# Fitting a nanobody to an ADF-H domain, one pair of replacements at a time

The surface this nanobody covers is a largely hydrophobic patch on an ADF-H domain-containing protein. Several strands supply aromatic and aliphatic side chains, an N-terminal loop runs alongside, and a helix adds a phenylalanine and positively charged lysines.

Target sequence: MANSASGLAVNDECKFKFQELKTRRGFRFIVFKIDDKAMEIKVERLGQTAEGYEDFAATLPADECRYAVYDLDFVTDENCQKSKIFFFSLVHG

Starting nanobody: QVQLQESGGGLVQPGGSLRLSCAASGTLSDIILIGWYRQAPGKERELVASILLDGTAYYAESVEGRFTISRDNVKNTLYLQMNSLKPEDTAMYYCRDNFEDSWGQGTQVTVSS

Backbone model:
């Protein structure tokens, strides 16, 4: 009885945390990792809202692929606070 | 939220080919993992193929070598090229954003002589 792997699954935490980031902006970023043994994408790291890009970049391994979403806060020329979510496919090497 | 709309299904003879399309209402490059699922009558939905943001693809054993998933971020469209179709491939085919759990309405593929 072998479990026939038919594709990459998404751990429920990924969906839950991604929704929380989108709706409540509760994280600065989420880093996702593929667990090749389980054939599943999982949450590896949750960035706190006080963290920034340097903190995000420091979490990335030099020799493995990662995927991430990042909630970028910025201020417009009219001095309005804005936020935009960016998606990353990351390979360091 | 993102809306997904499938097209390209139809009736085809065994050994034939079809290409399914899934149009995304938002930006496809904002979807980390998107895939094709199918449901035959009386069966549960099963994953057929999925593709990551960077183009890495995964396939069910039953379709590997016959089906090819691809994404075109310029056209905001996900594709499934289905070759060497068999009666067992008969099903309603859905595309799904795996993080949002968003489903399209489905497109029927029927493989019959």
């Amino acid at each position: 009885m072998a479990n026939s792997a038919s594709g990459l699954a998404v751990n429920d935490e990924c969906k839950f945390k991604f929704q929380e980031l989108k709706t409540r902006r509760g994280f600065r970023f989420i880093v996702f990792k593929i667990d090749d043994k389980a054939m599943e994408i999982k949450v590896e790291r949750l960035g706190q809202t006080a963290e920034g890009y340097e903190d995000f970049a420091a979490t990335l391994p030099a020799d493995e692929c990662r995927y991430a979403v990042y909630d970028l806060d910025f201020v417009t020329d009219e001095n309005c606070q804005k936020s935009k979510i960016f998606f990353f496919s990351l390979v360091h090497g | 939220q993102v809306q997904l709309q499938e097209s390209g299904g139809g009736l085809v003879q065994p050994g034939g080919s079809l290409r399914l399309s899934c149009a995304a209402s938002g930006t496809l490059s904002d979807i980390i993992l998107i895939g094709w699922y199918r449901q035959a009558p009386g069966k549960e939905r099963e994953l057929v193929a999925s593709i990551l943001l960077d183009g890495t693809a995964y396939y069910a054993e039953s379709v590997e070598g016959r089906f090819t998933i691809s994404r075109d971020n310029v056209k905001n469209t996900l594709y499934l090229q289905m070759n060497s179709l068999k009666p067992e491939d008969t099903a309603m085919y859905y595309c799904r954003d795996n993080f949002e759990d968003s489903w399209g309405q489905g497109t029927q593929v029927t493989v019959s002589s």

All structures and outcomes here are computational estimates, and none has been measured. Numbering is sequential along each chain and follows no antibody scheme. Each step makes two replacements in the template, meaning the best design so far, so an outcome always belongs to the pair.

## Step 1: S to G at position 50, D to N at position 54

For this variant, predicted association is strongly disfavored relative to the template. In CDR2, the binder's S50 grazes target L8, while D54 rests against target Y67 and hydrogen bonds to it. The variant has no reliable modelled placement, so lost charge and added backbone flexibility are only possible explanations.

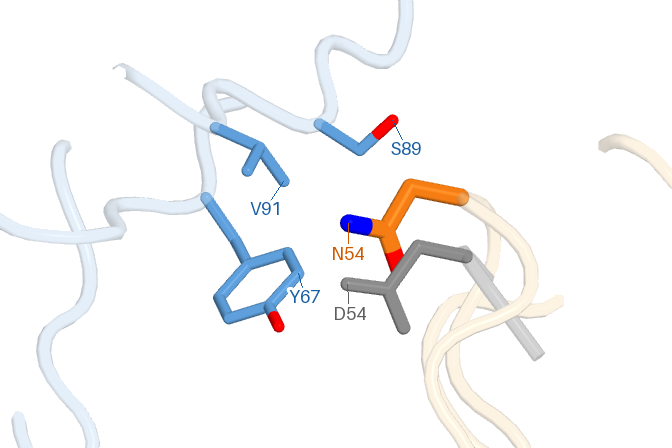
D to N at position 54 near target Y67, S89 and V91, with the old side chain gray, the new one orange and target residues blue. Throughout, dashed lines are the polar contacts of just the one model drawn; the text goes by what most predictions agree on, which may be fewer bonds.

## Step 2: D to V at position 30, L to W at position 33

The model suggests that this pair greatly hinders recognition. In CDR1, the binder's D30 lies against target F87, and L33 against target L8. No convincing complex emerges, perhaps because tryptophan needs more room than leucine leaves.

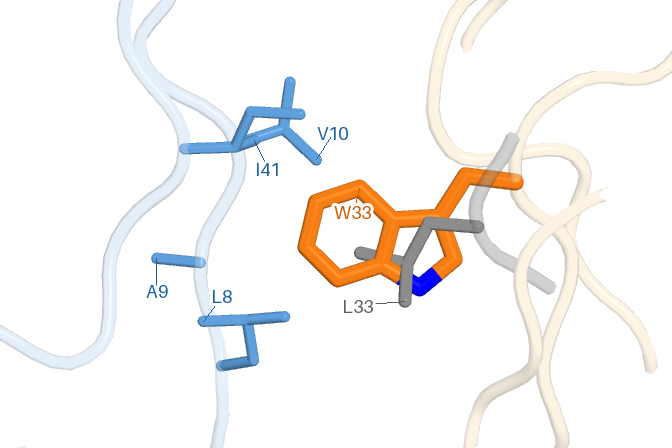
L to W at position 33, near target L8, V10 and I41.

## Step 3: I to K at position 32, D to V at position 54

These replacements sharply weaken predicted affinity. The binder's I32 normally meets the rings of target F32 and F87, an awkward setting for a charged lysine. Valine also cannot make the side-chain hydrogen bond to target Y67. Either could explain why the variant cannot be placed with confidence.

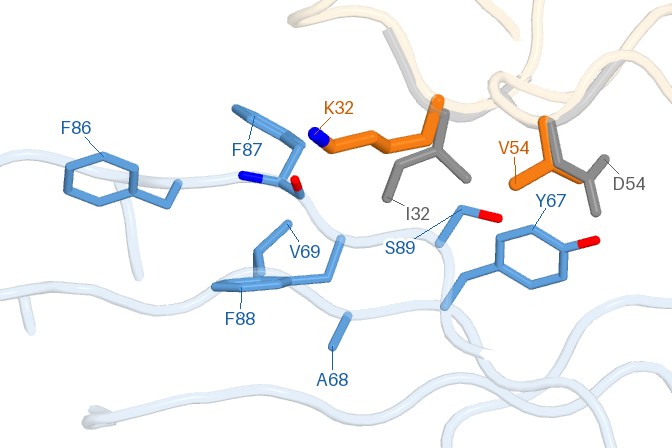
I to K at position 32 and D to V at position 54, overlaid on the template's pose near target Y67 and F87.

## Step 4: S to Y at position 50, F to L at position 99

Modelled binding is likely far worse than the template's. The binder's F99, in CDR3, occupies a pocket formed by target V10, C14, F18, F32 and I41. Leucine keeps that nonpolar character, while tyrosine adds considerable bulk near target L8. Crowding is plausible, but there is no dependable pose to check.

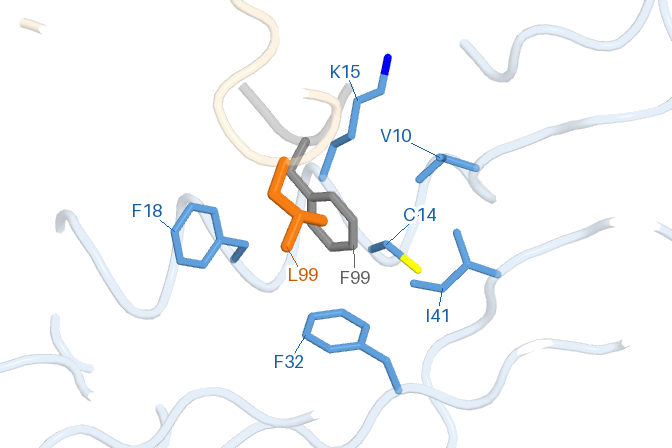
F to L at position 99, among target V10, C14, F18 and F32.

## Step 5: D to T at position 54, F to D at position 99

With this pair, computed association seems to deteriorate badly. No trustworthy arrangement is found. Aspartate would bring a charge into the oily pocket around target F18, probably at a high cost in lost hydration, and threonine may not reproduce the bond to target Y67.

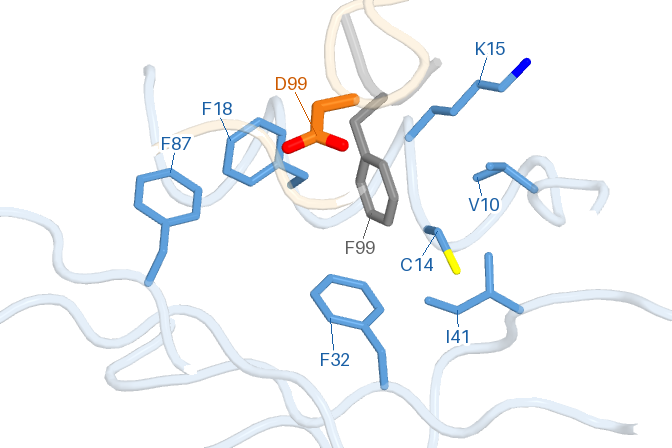
F to D at position 99, overlaid on the template's pose near target F18, F32 and I41.

## Step 6: N to D at position 98, E to L at position 100

Per the model, these replacements probably leave recognition intact, and the template stays unchanged. Binder residue 98 still only brushes target V10 and K15. Leucine keeps E100's contact with target F18 but gives up its salt bridge to target K22, so that bridge is either dispensable here or compensated for.

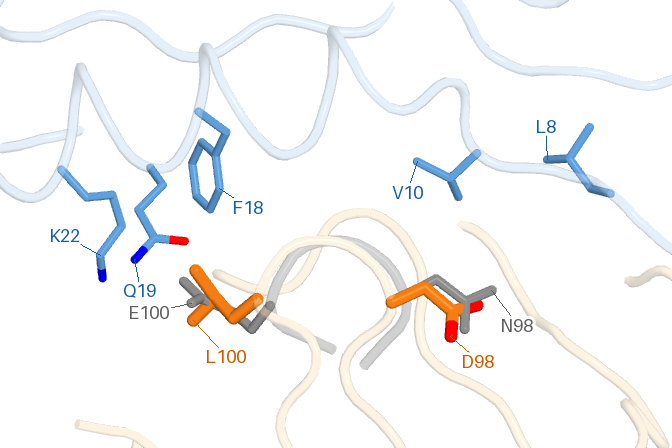
N to D at position 98 and E to L at position 100, near target V10, F18 and K22.

## Step 7: I to T at position 32, L to F at position 53

For this binder, predicted association is heavily disfavored. The template's I32 and L53 both touch target F87, with L53 also reaching target S89. A smaller, more polar residue on one side and a bigger ring on the other may spoil that fit, though the variant's placement is too uncertain to tell.

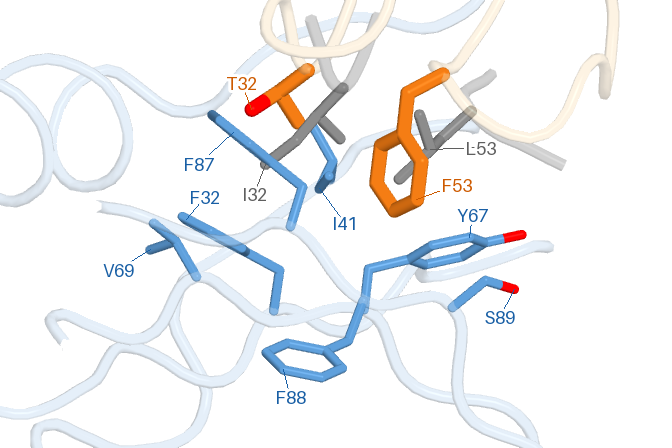
I to T at position 32 and L to F at position 53, near target F32, F87 and S89.

## Step 8: N to T at position 98, D to W at position 101

The model suggests that this pair hinders recognition. The binder's T98 settles against target V10, and W101 lies against target K15 and F16, but D101's salt bridge to K15 disappears. The added nonpolar contact may not repay the loss of that charge pairing.

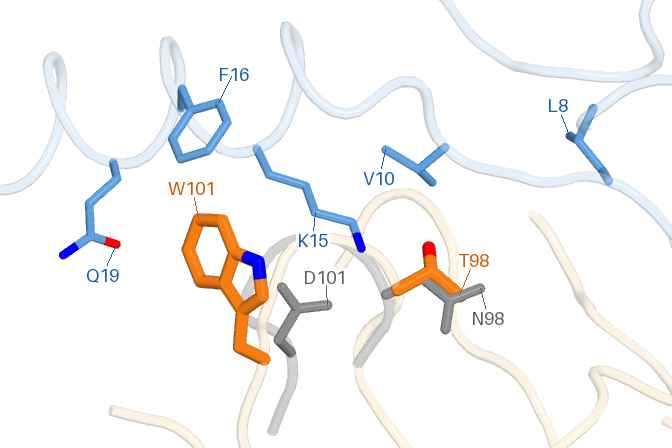
N to T at position 98 and D to W at position 101, near target V10, K15 and F16.

## Step 9: L to T at position 52, F to Y at position 99

Expected affinity falls steeply. The template's L52 touches target L8 and Y67, which the shorter threonine may struggle to reach. Tyrosine, meanwhile, would push a hydroxyl into the nonpolar pocket. Both are inferences, since the variant yields no credible pose.

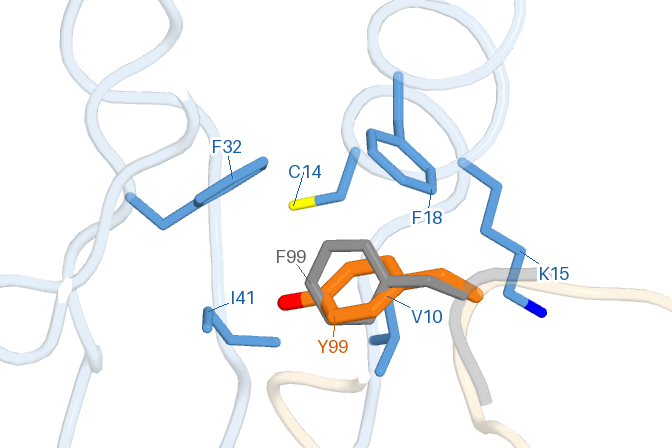
F to Y at position 99, overlaid on the template's pose near target C14, F18 and F32.

## Step 10: Y to Q at position 59, N to D at position 98

Modelled binding is likely better than the template's, and both replacements are carried forward. The binder's Q59 skims target G7, where tyrosine had no consistent contact. D98 sits more firmly against target V10, although D101 loses its packing against target K15.

The extra negative charge may suit the neighborhood of that lysine. However, D98 brings no net gain with a different partner in step 6, so it cannot take sole credit.

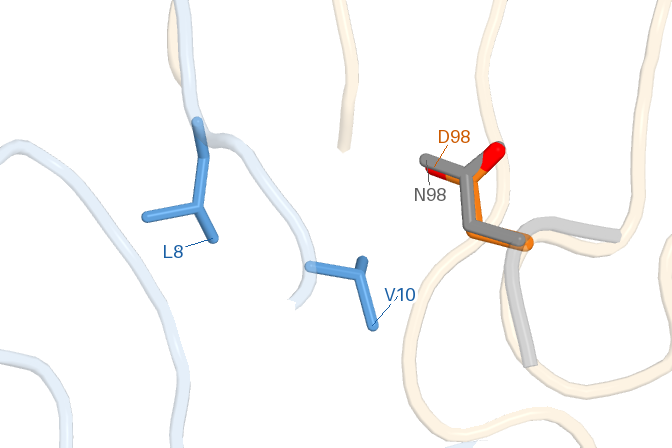
N to D at position 98, beside target L8 and V10.

## Step 11: S to W at position 29, F to L at position 99

With this pair, predicted association seems to improve, and the variant becomes the template. The binder's W29 only grazes target F87, as serine does. L99 keeps target C14, F18 and F32 but lets go of V10 and I41. Elsewhere, binder I32 gains target Y67, and binder L52 trades target L8 for I34.

A smaller pocket residue may let the loops settle differently. Leucine is evidently acceptable here, which suggests that the trouble in step 4 comes from Y50 or the different background.

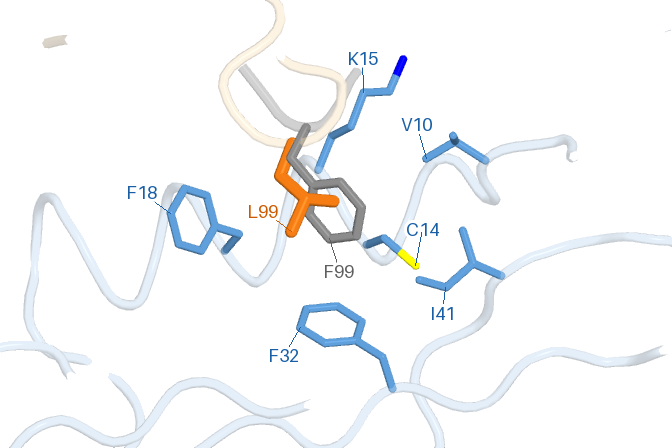
F to L at position 99, among target C14, F18, F32 and I41.

## Step 12: L to I at position 52, D to V at position 54

Per the model, this pair probably impairs recognition severely. The template's L52 contacts target I34 and Y67, and its D54 hydrogen bonds to target Y67 and S89. No reliable complex is obtained. Valine cannot supply those side-chain bonds, and branching close to the backbone may strain the loop.

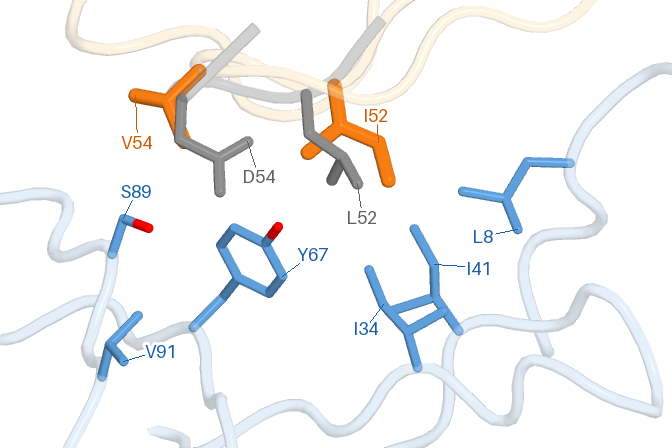
L to I at position 52 and D to V at position 54, near target I34, Y67 and S89.

## Step 13: D to N at position 98, L to F at position 99

For the binder carrying these reversions, predicted association is disfavored relative to the template. F99 regains target V10 and I41, and binder L52 regains target L8. However, N98 makes only glancing contact, and binder I32, A60 and E100 lose packing against target Y67, S6 and K22, respectively. A fuller pocket may come at the expense of fit elsewhere.

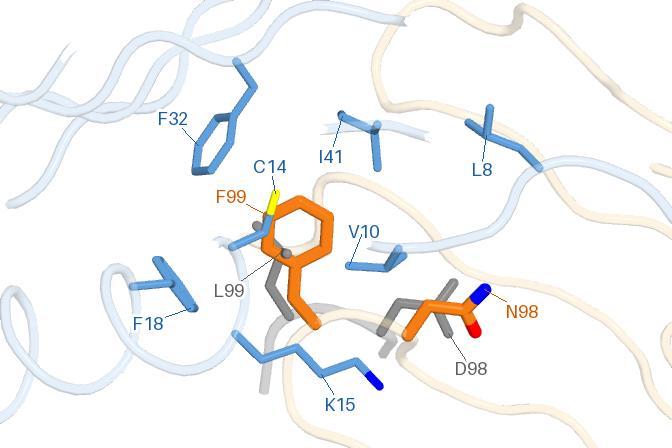
D to N at position 98 and L to F at position 99, near target V10, F18 and I41.

## Step 14: L to N at position 52, Y to G at position 58

The model suggests that these replacements drastically hinder recognition. The binder's Y58 covers target L8 and M39, and glycine removes that side chain entirely. Asparagine makes the contact with target I34 and Y67 polar. Lost hydrophobic surface plausibly explains the absence of a convincing pose.

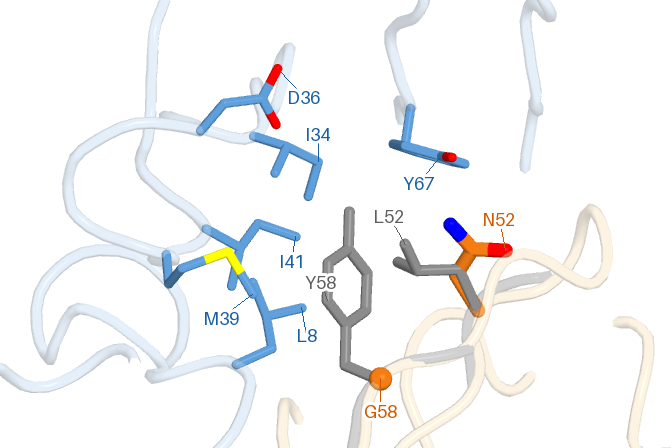
L to N at position 52 and Y to G at position 58, overlaid on the template's pose near target L8, M39 and Y67.

## Step 15: I to L at position 32, R to Y at position 96

This pair weakens computed affinity. Locally it looks attractive: binder L32 adds target I41, Y96 hydrogen bonds to target K15 where arginine presented a like charge, and binder L33 gains target A9, V10 and I41. Yet binder D30, L52 and E100 lose packing against target F87, I34 and K22, respectively. These mixed changes do not clearly explain the result.

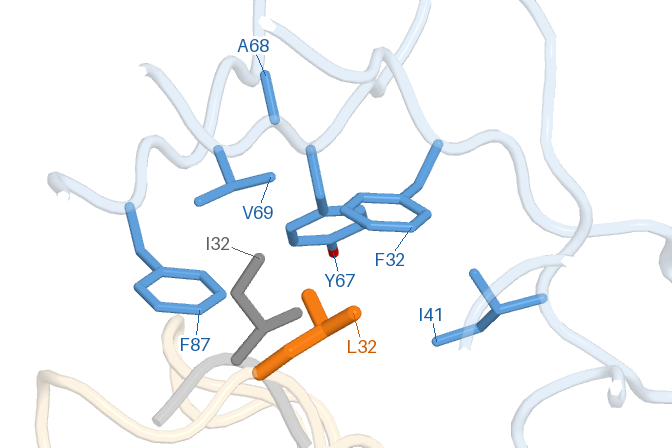
I to L at position 32, among target F32, I41, Y67 and F87.

## Step 16: L to M at position 28, E to D at position 100

Modelled binding is likely better, and both replacements join the template. Binder residue 28 has no consistent target contact before or after. D100 keeps the contact with target F18 and the salt bridge to K22, without glutamate's packing against that lysine, while binder D101 again lies against target K15. The shorter acid may seat CDR3 better along the helix, though methionine could contribute indirectly.

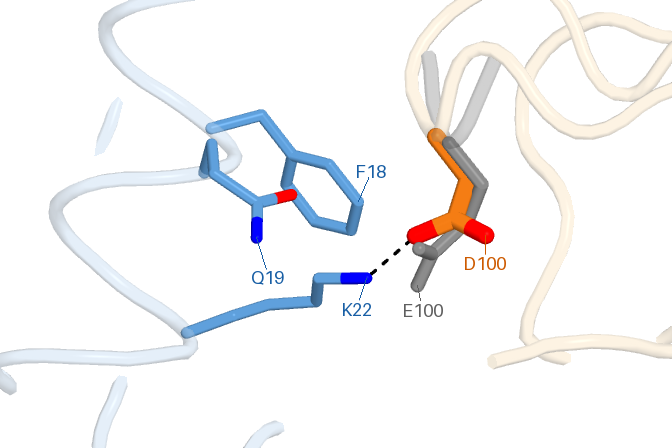
E to D at position 100, beside target F18, Q19 and K22.

## Step 17: L to W at position 53, D to W at position 54

With these tryptophans, predicted association seems to deteriorate sharply. The template's L53 touches target S89, while D54 contacts target V91 and hydrogen bonds to target Y67. The variant cannot be positioned reliably, and adjacent bulky rings may overcrowd this turn.

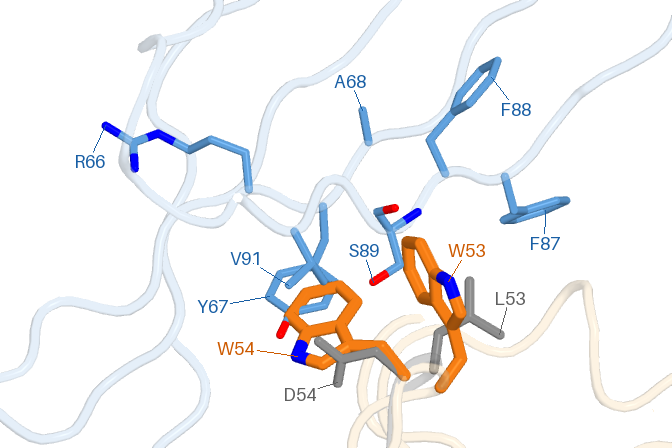
L to W at position 53 and D to W at position 54, overlaid on the template's pose near target Y67, S89 and V91.

## The resulting design and what this target wants

The best design is the template from step 16, predicted to bind far better than the start. It carries M28, W29, Q59, D98, L99 and D100.

Final sequence: QVQLQESGGGLVQPGGSLRLSCAASGTMWDIILIGWYRQAPGKERELVASILLDGTAYQAESVEGRFTISRDNVKNTLYLQMNSLKPEDTAMYYCRDDLDDSWGQGTQVTVSS

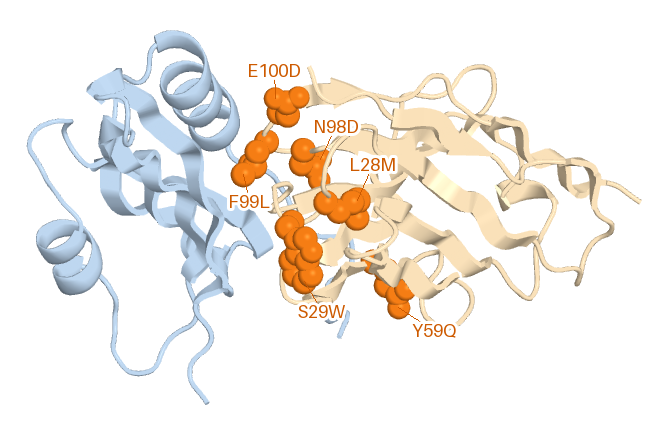
The whole final complex, with the target pale blue, the binder pale orange and side chains that differ from the start as orange spheres.

The predictions favor a hydrophobic center. Binder I32 meets target F32, Y67 and F87, L52 meets target I34 and Y67, and L33, L47 and Y58 gather around target L8. Position 99 suits a nonpolar side chain against target F18 and F32, with leucine in the best combination. At the edge, the backbone of framework residue E61 hydrogen bonds to that of target A5.

They also favor acidic residues around that center: D54 bonding to target Y67, D98 beside target V10, D100 pairing with target K22 and D101 beside target K15.

The things to avoid, by these predictions, are polar residues at binder positions 32, 52 and 99, large rings at 33, 50, 53 and 54, and loss of the Y58 side chain. Every variant that replaces D54 fares far worse, so keeping it is prudent, although each of these warnings rests on paired replacements.